The target is the specificity protein of the type I restriction enzyme EcoprrI from Gammaproteobacteria, or possibly one domain of it.

Target sequence: MSQLSYMEKLLDGVEVEWKALKDVLVRTKGTKITAGQMKTIHKDGAPLKIFAGGKTVAFVDFEDIPEKDVNREPSIIVKSRGFIEFEYYEKPFSHKNEMWSYHSDDDAIHIKFVYHFLKLNEPAFFKTVVA

Starting minibinder, 74 residues: MTVREFLESLLREMREINRRVLRGKAEEYRRAGKDPRKAVLTPEEALAFIPGVDKVPKELMEEMLRVLEEMLRE

The predicted pose of the binder on its target:
């Protein structure tokens, strides 16, 4: 009772503000890479994760990807091939150019919170490029 | 209301608000001579609850994140 009452009191002070993701998050693009190149440069245990469509991934060394294409912030990754799917990732990464990602400067609480809301409402997002 | 009930109500409101955004986009398509049935909501256009760290106590944010993680596992 007392713990729930305490949290319920804190809720009374919350101002709910609805914002567009484009107005609060930084969009980043990935890197130009093919599935064949990913297969060729993949090394078990390498530190940099590369996301592609579906469940395809590779692990590579940082020198395998142009430095400008490496994302180092906790991010929401958008997989938009055929349908919209959100993934959350905190370690260094990149992805194919068909995908994009979002991050924030005040990141662990805000971006992870946004990820959960997007993920729980994932069915609300429709295909954008395929009929 | 519990933290979970609060979050569930926000998720329902998010869906309702974003339906209104989509309807607005469909109307823009109609005015531009495009098929309004092809309007879709992109992630960039979605409205979400974005609490400011200075407006939500840290203890409450941590509890909200814990509850959201539980909801995702269900």

The site includes a helical face carrying target Phe113, Phe117 and Leu120, a strand from Val16 to Ala20, an N-terminal helix, and a patch around Ile84 and Trp100. The binder covers it with two helices and the loops and strand between them.

All structures and outcomes here are computed, and none has been checked by experiment. Each candidate mutates the reference, the best binder so far, which is initially the starting design.

## Candidate 1

Problem: Does Met14Leu+Glu59Phe bind more strongly than the reference?

Solution: No, predicted binding weakens greatly. Binder Met14 lies against target Trp18, Phe117 and Asn121, while binder Glu59 hydrogen-bonds to target Tyr6. The candidate has no reliable pose. Branched leucine may fit less well than flexible methionine, and phenylalanine cannot keep that hydrogen bond.

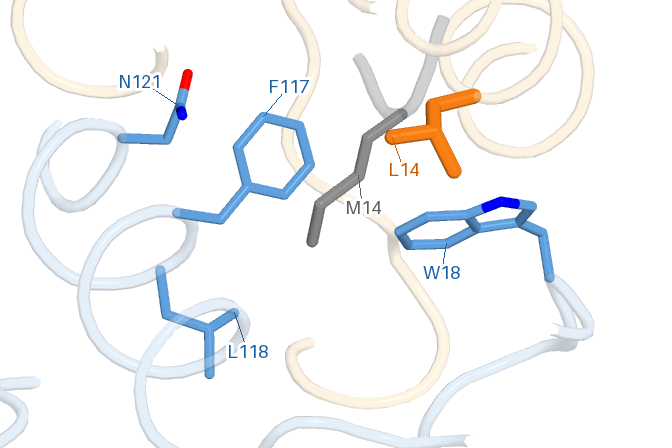
Met14Leu, with the old side chain gray and the new one orange, beside target Trp18, Phe117 and Asn121 in blue. Only one of the repeated predictions is pictured each time, with dashes for its possible hydrogen bonds; the text counts only contacts that most of the models share.

## Candidate 2

Problem: Give a verdict on Leu7Asn+Leu68Val: tighter, looser, or the same binding?

Solution: Much looser, as modelled. Both binder leucines originally touch target Phe113 and Phe117. In the shifted pose, Asn7 finds no stable partner and Val68 meets target Tyr6. Polar or shorter side chains probably cover the aromatic face poorly.

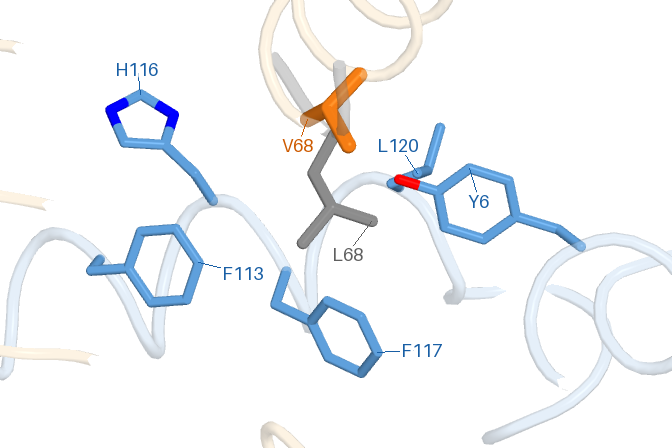
Leu68Val with target Tyr6, Phe113, His116, Phe117 and Leu120.

## Candidate 3

Problem: Is Ala48Pro+Glu69Asp worth making?

Solution: Probably not; binding is predicted to fall steeply. Binder Ala48 forms a backbone hydrogen bond with target Lys19, and binder Glu69 rests on target His116. No dependable pose emerges, possibly because proline lacks the amide hydrogen used in strand pairing.

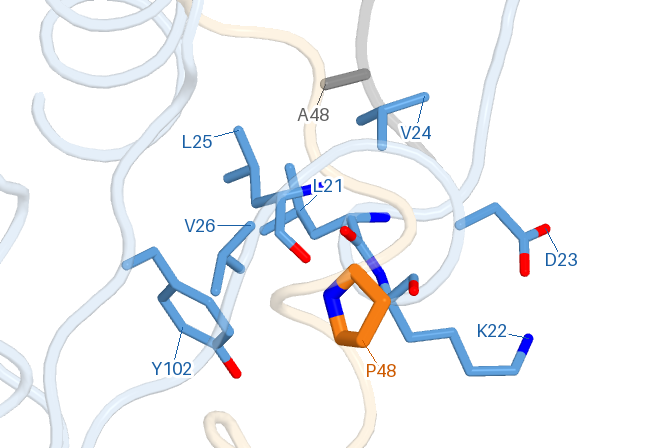
Ala48Pro overlaid on the reference pose, with target Leu21, Lys22, Val24 and Tyr102.

## Candidate 4

Problem: Choose one label for Leu11Phe+Leu65Thr: beneficial, detrimental, or neutral.

Solution: Neutral in the prediction, so the reference stays. Binder Phe11 keeps leucine's contacts with target Phe117 and Leu120 and adds Asn121, suggesting room for a larger hydrophobic group. Binder Thr65 trades target Ile109 and Phe113 for the more polar His110 and Lys112.

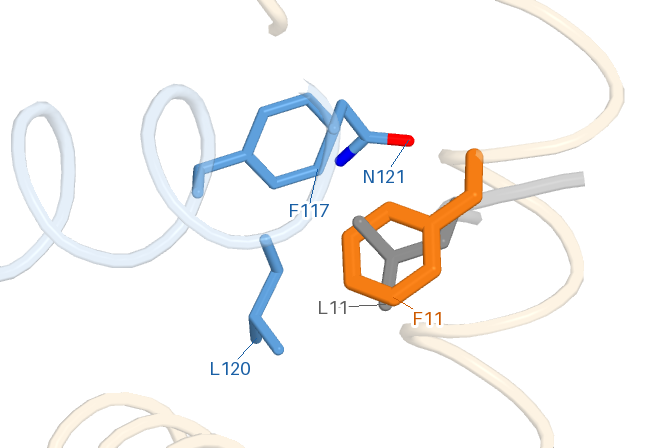
Leu11Phe with target Phe117, Leu120 and Asn121.

## Candidate 5

Problem: Is Thr2Val+Pro51Phe a help, a hindrance, or neither?

Solution: A major hindrance to predicted binding. Binder Thr2 only grazes the target, whereas binder Pro51 touches target Phe113 and hydrogen-bonds through its backbone to His110. The new pose is uncertain; a bulky ring replacing proline may distort the strand's end.

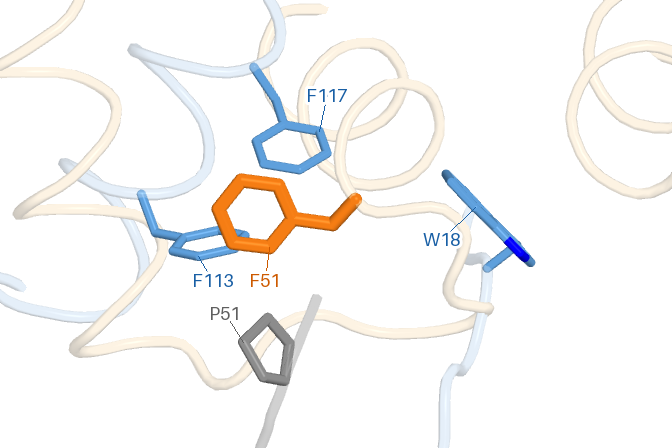
Pro51Phe overlaid on the reference pose, with target Trp18, Phe113 and Phe117.

## Candidate 6

Problem: How would Phe49Ile+Glu63Asp change engagement with the target?

Solution: It sharply weakens modelled engagement. Phe49, on the binder's strand, contacts target Val16, Trp18 and Phe113; Glu63, on its second helix, contacts target Met7. Altered shape or shorter reach could matter, but without a trustworthy pose the cause stays open.

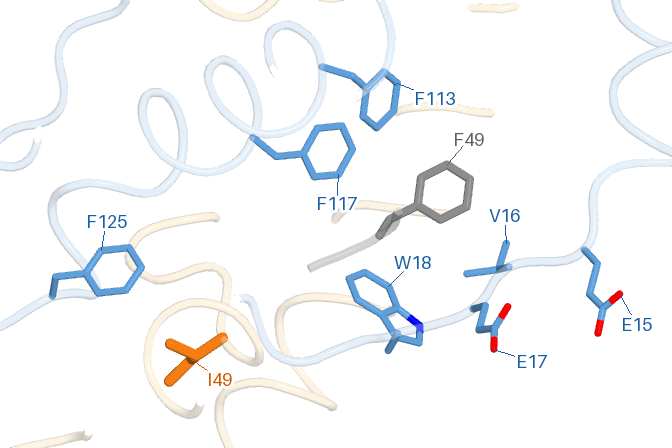
Phe49Ile overlaid on the reference pose, with target Val16, Trp18 and Phe113.

## Candidate 7

Problem: Does Leu11Val+Met61Lys bring stronger binding?

Solution: No, computed binding is far weaker, with no settled pose. Binder Leu11 normally covers target Phe117 and Leu120, and binder Met61 covers target Phe113. Valine may fall short of this hydrophobic face, while lysine would bring a charge to it.

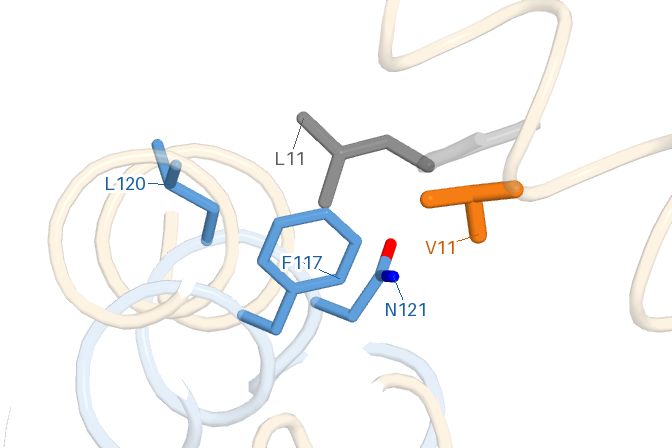
Leu11Val overlaid on the reference pose, with target Phe117, Leu120 and Asn121.

## Candidate 8

Problem: Is binding tighter, looser, or the same with Val40Leu+Phe49Arg?

Solution: Far looser by prediction, and the placement is unreliable. Binder Val40 touches target Phe126 and Thr128 from a loop, and leucine adds bulk there. Arginine at binder position 49 may be costlier, placing charge among target Val16, Trp18 and Phe113.

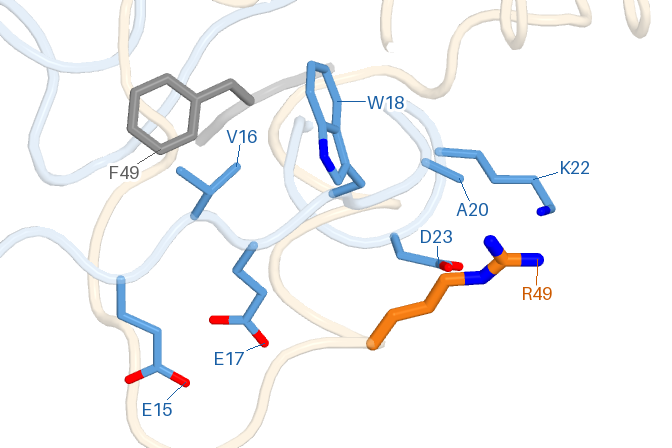
Phe49Arg overlaid on the reference pose, with target Glu15, Val16, Glu17 and Trp18.

## Candidate 9

Problem: Would Pro43Gly+Glu44Gln be worthwhile?

Solution: Not for binding; little change is expected. Binder Pro43 sits against target Ile84, Phe86 and Trp100, a patch glycine only skims. Binder Gln44 still touches target Arg27 but loses the salt bridge. Neither the ring nor the charge appears essential, though the pair is not kept.

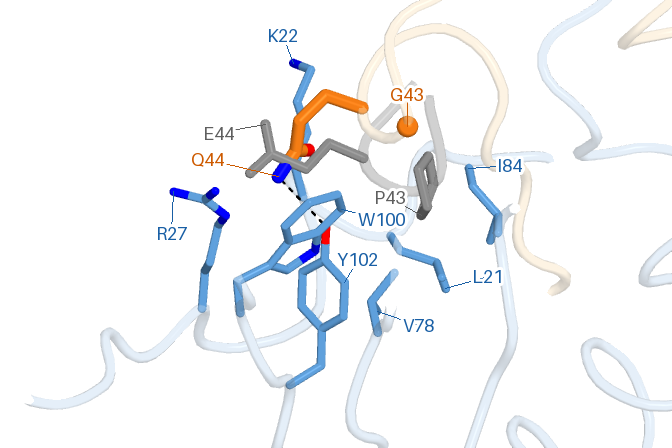
Pro43Gly+Glu44Gln with target Arg27, Ile84 and Trp100.

## Candidate 10

Problem: Label Pro43Gln+Glu44Val as beneficial, detrimental, or neutral.

Solution: Strongly detrimental to predicted binding, leaving no credible pose. Since the previous pair is tolerated, the incoming side chains are the likelier cause. Glutamine may suit the nonpolar patch at target Ile84 poorly, or valine may disturb the loop beside target Arg27.

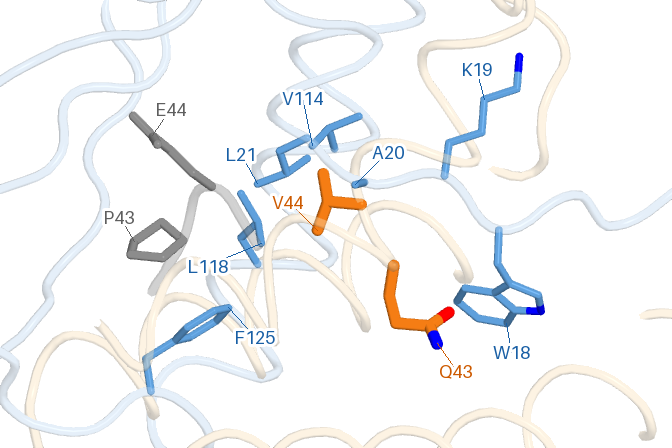
Pro43Gln+Glu44Val overlaid on the reference pose, with target Trp18, Leu21 and Phe125.

## Candidate 11

Problem: Does Lys55Glu+Val56Gly help binding, hinder it, or neither?

Solution: It hinders modelled binding severely, and the pose is unresolved. In the reference loop, Lys55 forms a salt bridge with target Glu17, and binder Val56 meets target Val14. Charge reversal probably brings repulsion, while glycine removes the packing side chain.

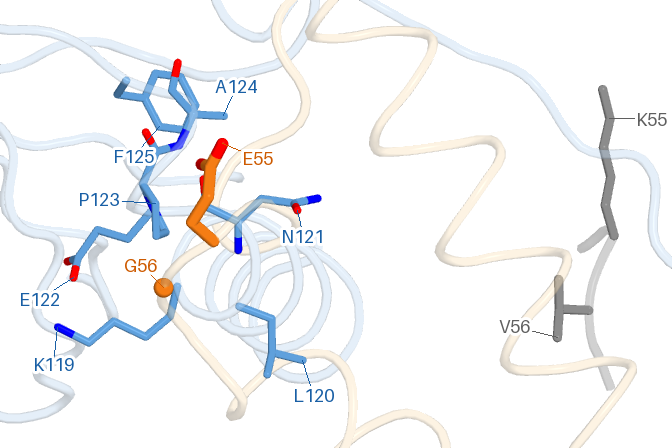
Lys55Glu+Val56Gly overlaid on the reference pose, with target Lys119 through Phe125.

## Candidate 12

Problem: What does Ile50Glu+Pro57Ser do to engagement?

Solution: It greatly weakens predicted engagement. Binder Ile50 nestles against target Val24 and Val114, and binder Pro57 against target Leu10. No convincing pose remains, plausibly because both hydrophobic contacts receive polar replacements, one of them charged.

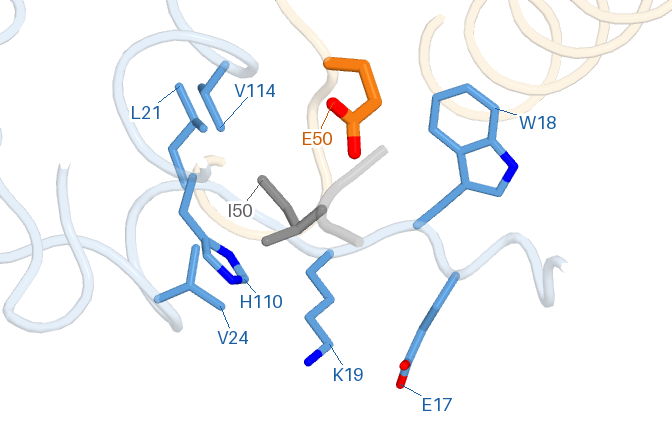
Ile50Glu overlaid on the reference pose, with target Leu21, Val24 and Val114.

## Candidate 13

Problem: Does Glu44Lys+Leu47Asn strengthen binding?

Solution: No, predicted binding drops sharply. Binder Glu44 pairs with target Arg27, which lysine could repel. Binder Leu47 lies along target Lys19 and Ala20, where asparagine offers less nonpolar surface. With the pose uncertain, contacts cannot separate these effects.

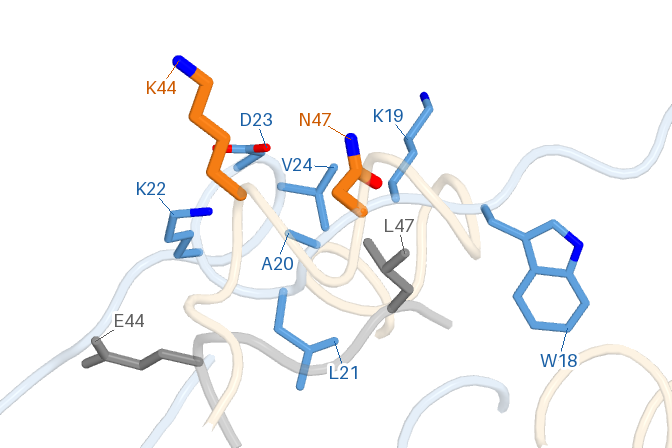
Glu44Lys+Leu47Asn overlaid on the reference pose, with target Lys19, Ala20 and Lys22.

## Candidate 14

Problem: Judge Leu41Gly+Ala48Pro: tighter, looser, or the same?

Solution: Much looser, as computed. Binder position 41 makes only glancing contact before and after. Binder Pro48 touches target Leu118 but loses the backbone bond to Lys19, and the pose shifts. Both candidates containing Ala48Pro fare badly, suggesting that this strand pairing matters.

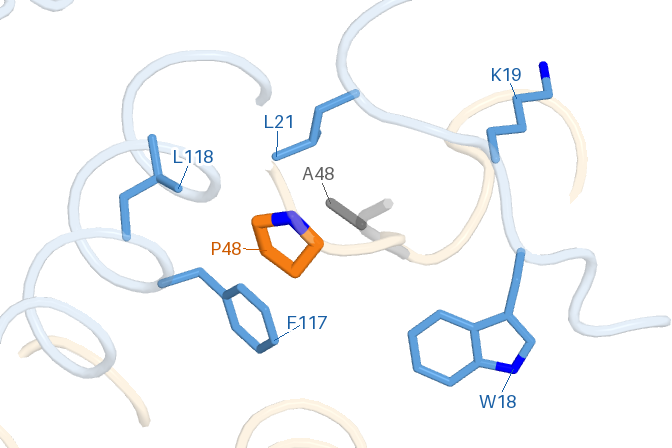
Ala48Pro with target Lys19, Leu21 and Leu118.

## Candidate 15

Problem: Is Leu47Asn+Ala48Val worth trying?

Solution: Probably, yes. A large gain in binding is predicted, and this becomes the reference. Binder Val48 keeps the backbone bond to target Lys19 and reaches Leu21 and Leu118. Binder Asn47 still touches target Lys19, though binder Ile50 loses target Val24 and Val114. Valine plausibly fills hydrophobic space that alanine leaves empty, but neither mutation is tested alone.

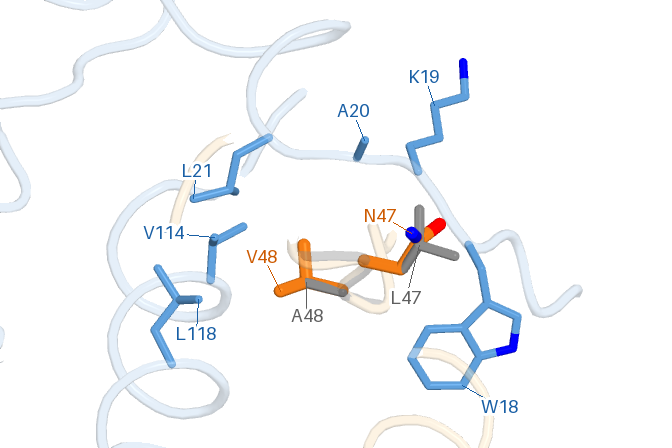
Leu47Asn+Ala48Val with target Lys19, Leu21 and Leu118.

## Candidate 16

Problem: Is Phe6Pro+Glu44Val beneficial, detrimental, or neutral?

Solution: Highly detrimental in the prediction. Binder Phe6 contacts target Leu11, Val14 and Val16; proline meets target Tyr6 and Met7 instead and may disrupt the binder's first helix. Binder Val44 touches target Trp100 and Tyr102 but gives up the Arg27 salt bridge and hydrogen bonds to Leu21 and Tyr102.

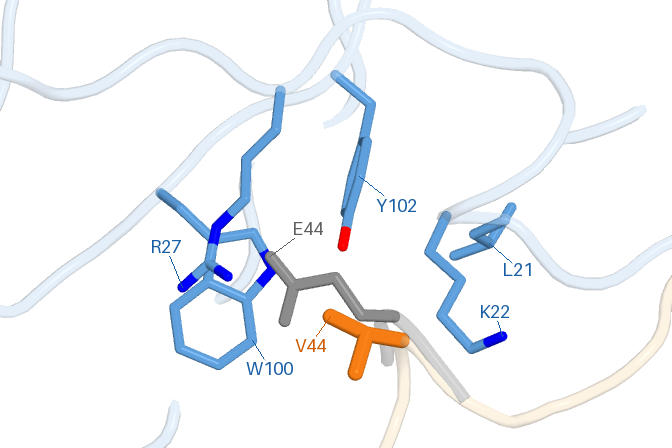
Glu44Val with target Leu21, Arg27, Trp100 and Tyr102.

## Candidate 17

Problem: What is your verdict on Glu13Arg+Phe49Pro: a help, a hindrance, or neither?

Solution: A help to predicted binding, and both mutations join the reference. Binder Arg13 stays against target Trp18 without glutamate's hydrogen bond. Binder Pro49 loses target Val16 but retains Trp18, Phe113 and Phe117, while binder Gly52 gains a backbone bond to target Glu15. Proline may shape the strand favorably here, although its share of the gain is unknown.

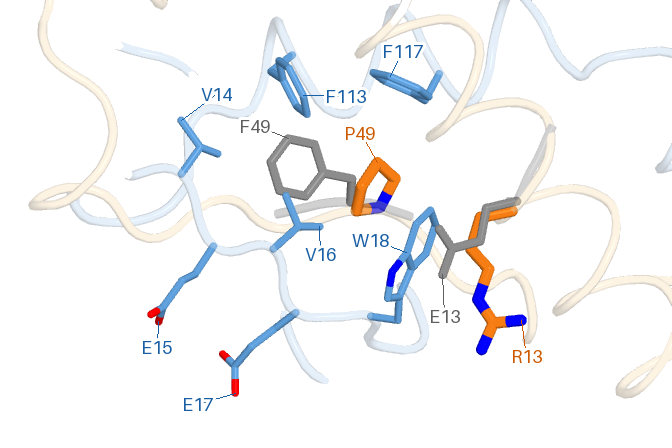
Glu13Arg+Phe49Pro with target Glu15, Trp18, Phe113 and Phe117.

## Candidate 18

Problem: How would Arg15Ser+Arg37Thr affect engagement?

Solution: It weakens computed engagement. Both binder arginines only brush the target, as does the new Ser15. Binder Thr37 reaches target Val130, but the pose shifts, separating binder Ile17 from target Trp18 and binder Pro43 from target Ile84. The cost may be indirect, since local contacts do not explain it.

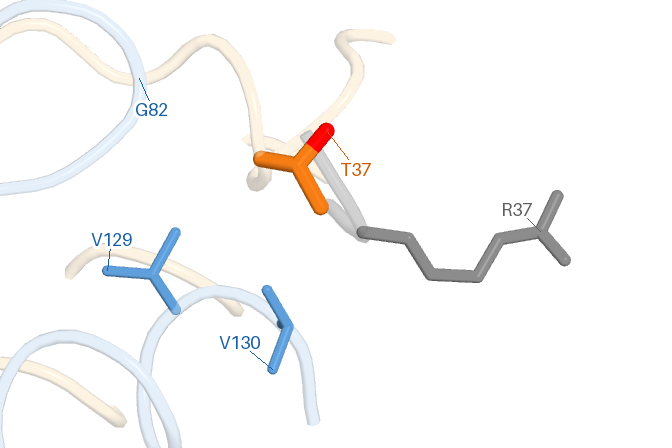
Arg37Thr with target Gly82, Val129 and Val130, the old binder overlaid on the new pose.

## Candidate 19

Problem: Does Leu22His+Glu59Ala bring stronger binding?

Solution: No; predicted binding roughly matches the reference, which stays. Binder His22 loses leucine's contacts with target Thr128 and Val129, and binder Ala59 loses the hydrogen bond to target Tyr6. These interactions seem dispensable in this design.

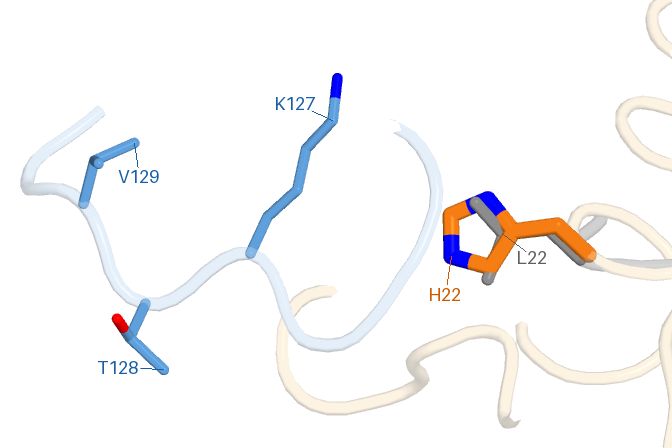
Leu22His with target Lys127, Thr128 and Val129.

## What the predictions favor

The best design overall carries Glu13Arg+Leu47Asn+Ala48Val+Phe49Pro. Its interface is modelled with confidence, and its predicted binding is far better than that of the start.

Final sequence: MTVREFLESLLRRMREINRRVLRGKAEEYRRAGKDPRKAVLTPEEANVPIPGVDKVPKELMEEMLRVLEEMLRE

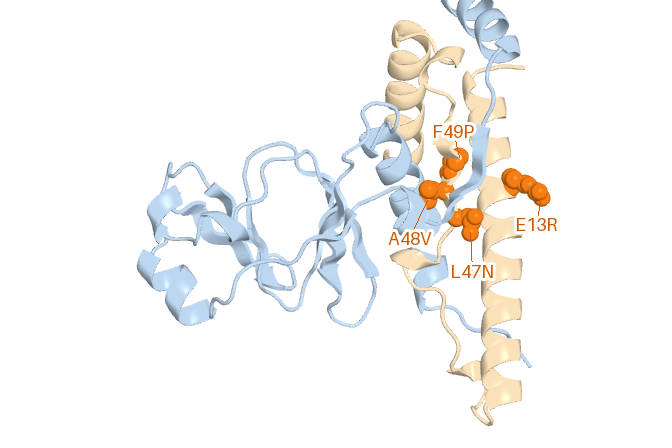
The final complex, with the target pale blue, the binder pale orange and the mutated side chains as orange spheres.

The predictions favor a binder backbone that pairs along the target from Glu15 to Lys22. At binder position 48, valine combines that pairing with hydrophobic contact to target Leu21, Val114 and Leu118. The best design follows it with nonpolar Pro49, Ile50 and Pro51. Proline's effect appears to depend on position: it accompanies a gain at 49 and large losses at 6 and 48.

They also favor hydrophobic helix residues at binder positions 7, 11, 14, 61 and 68, covering target Trp18, Phe113, Phe117 and Leu120, along with retention of binder Phe6, Lys55 and Val56. Binder positions 22, 59 and 65 each tolerate some change, and 44 accepts glutamine, though candidates with valine or lysine there fare badly.

The changes to avoid appear to be charges at hydrophobic contacts such as binder positions 49, 50 and 61, shorter side chains on the aromatic face, and charge reversals opposite target Glu17 or Arg27. Because the mutations all come in pairs, each single-position preference remains an inference.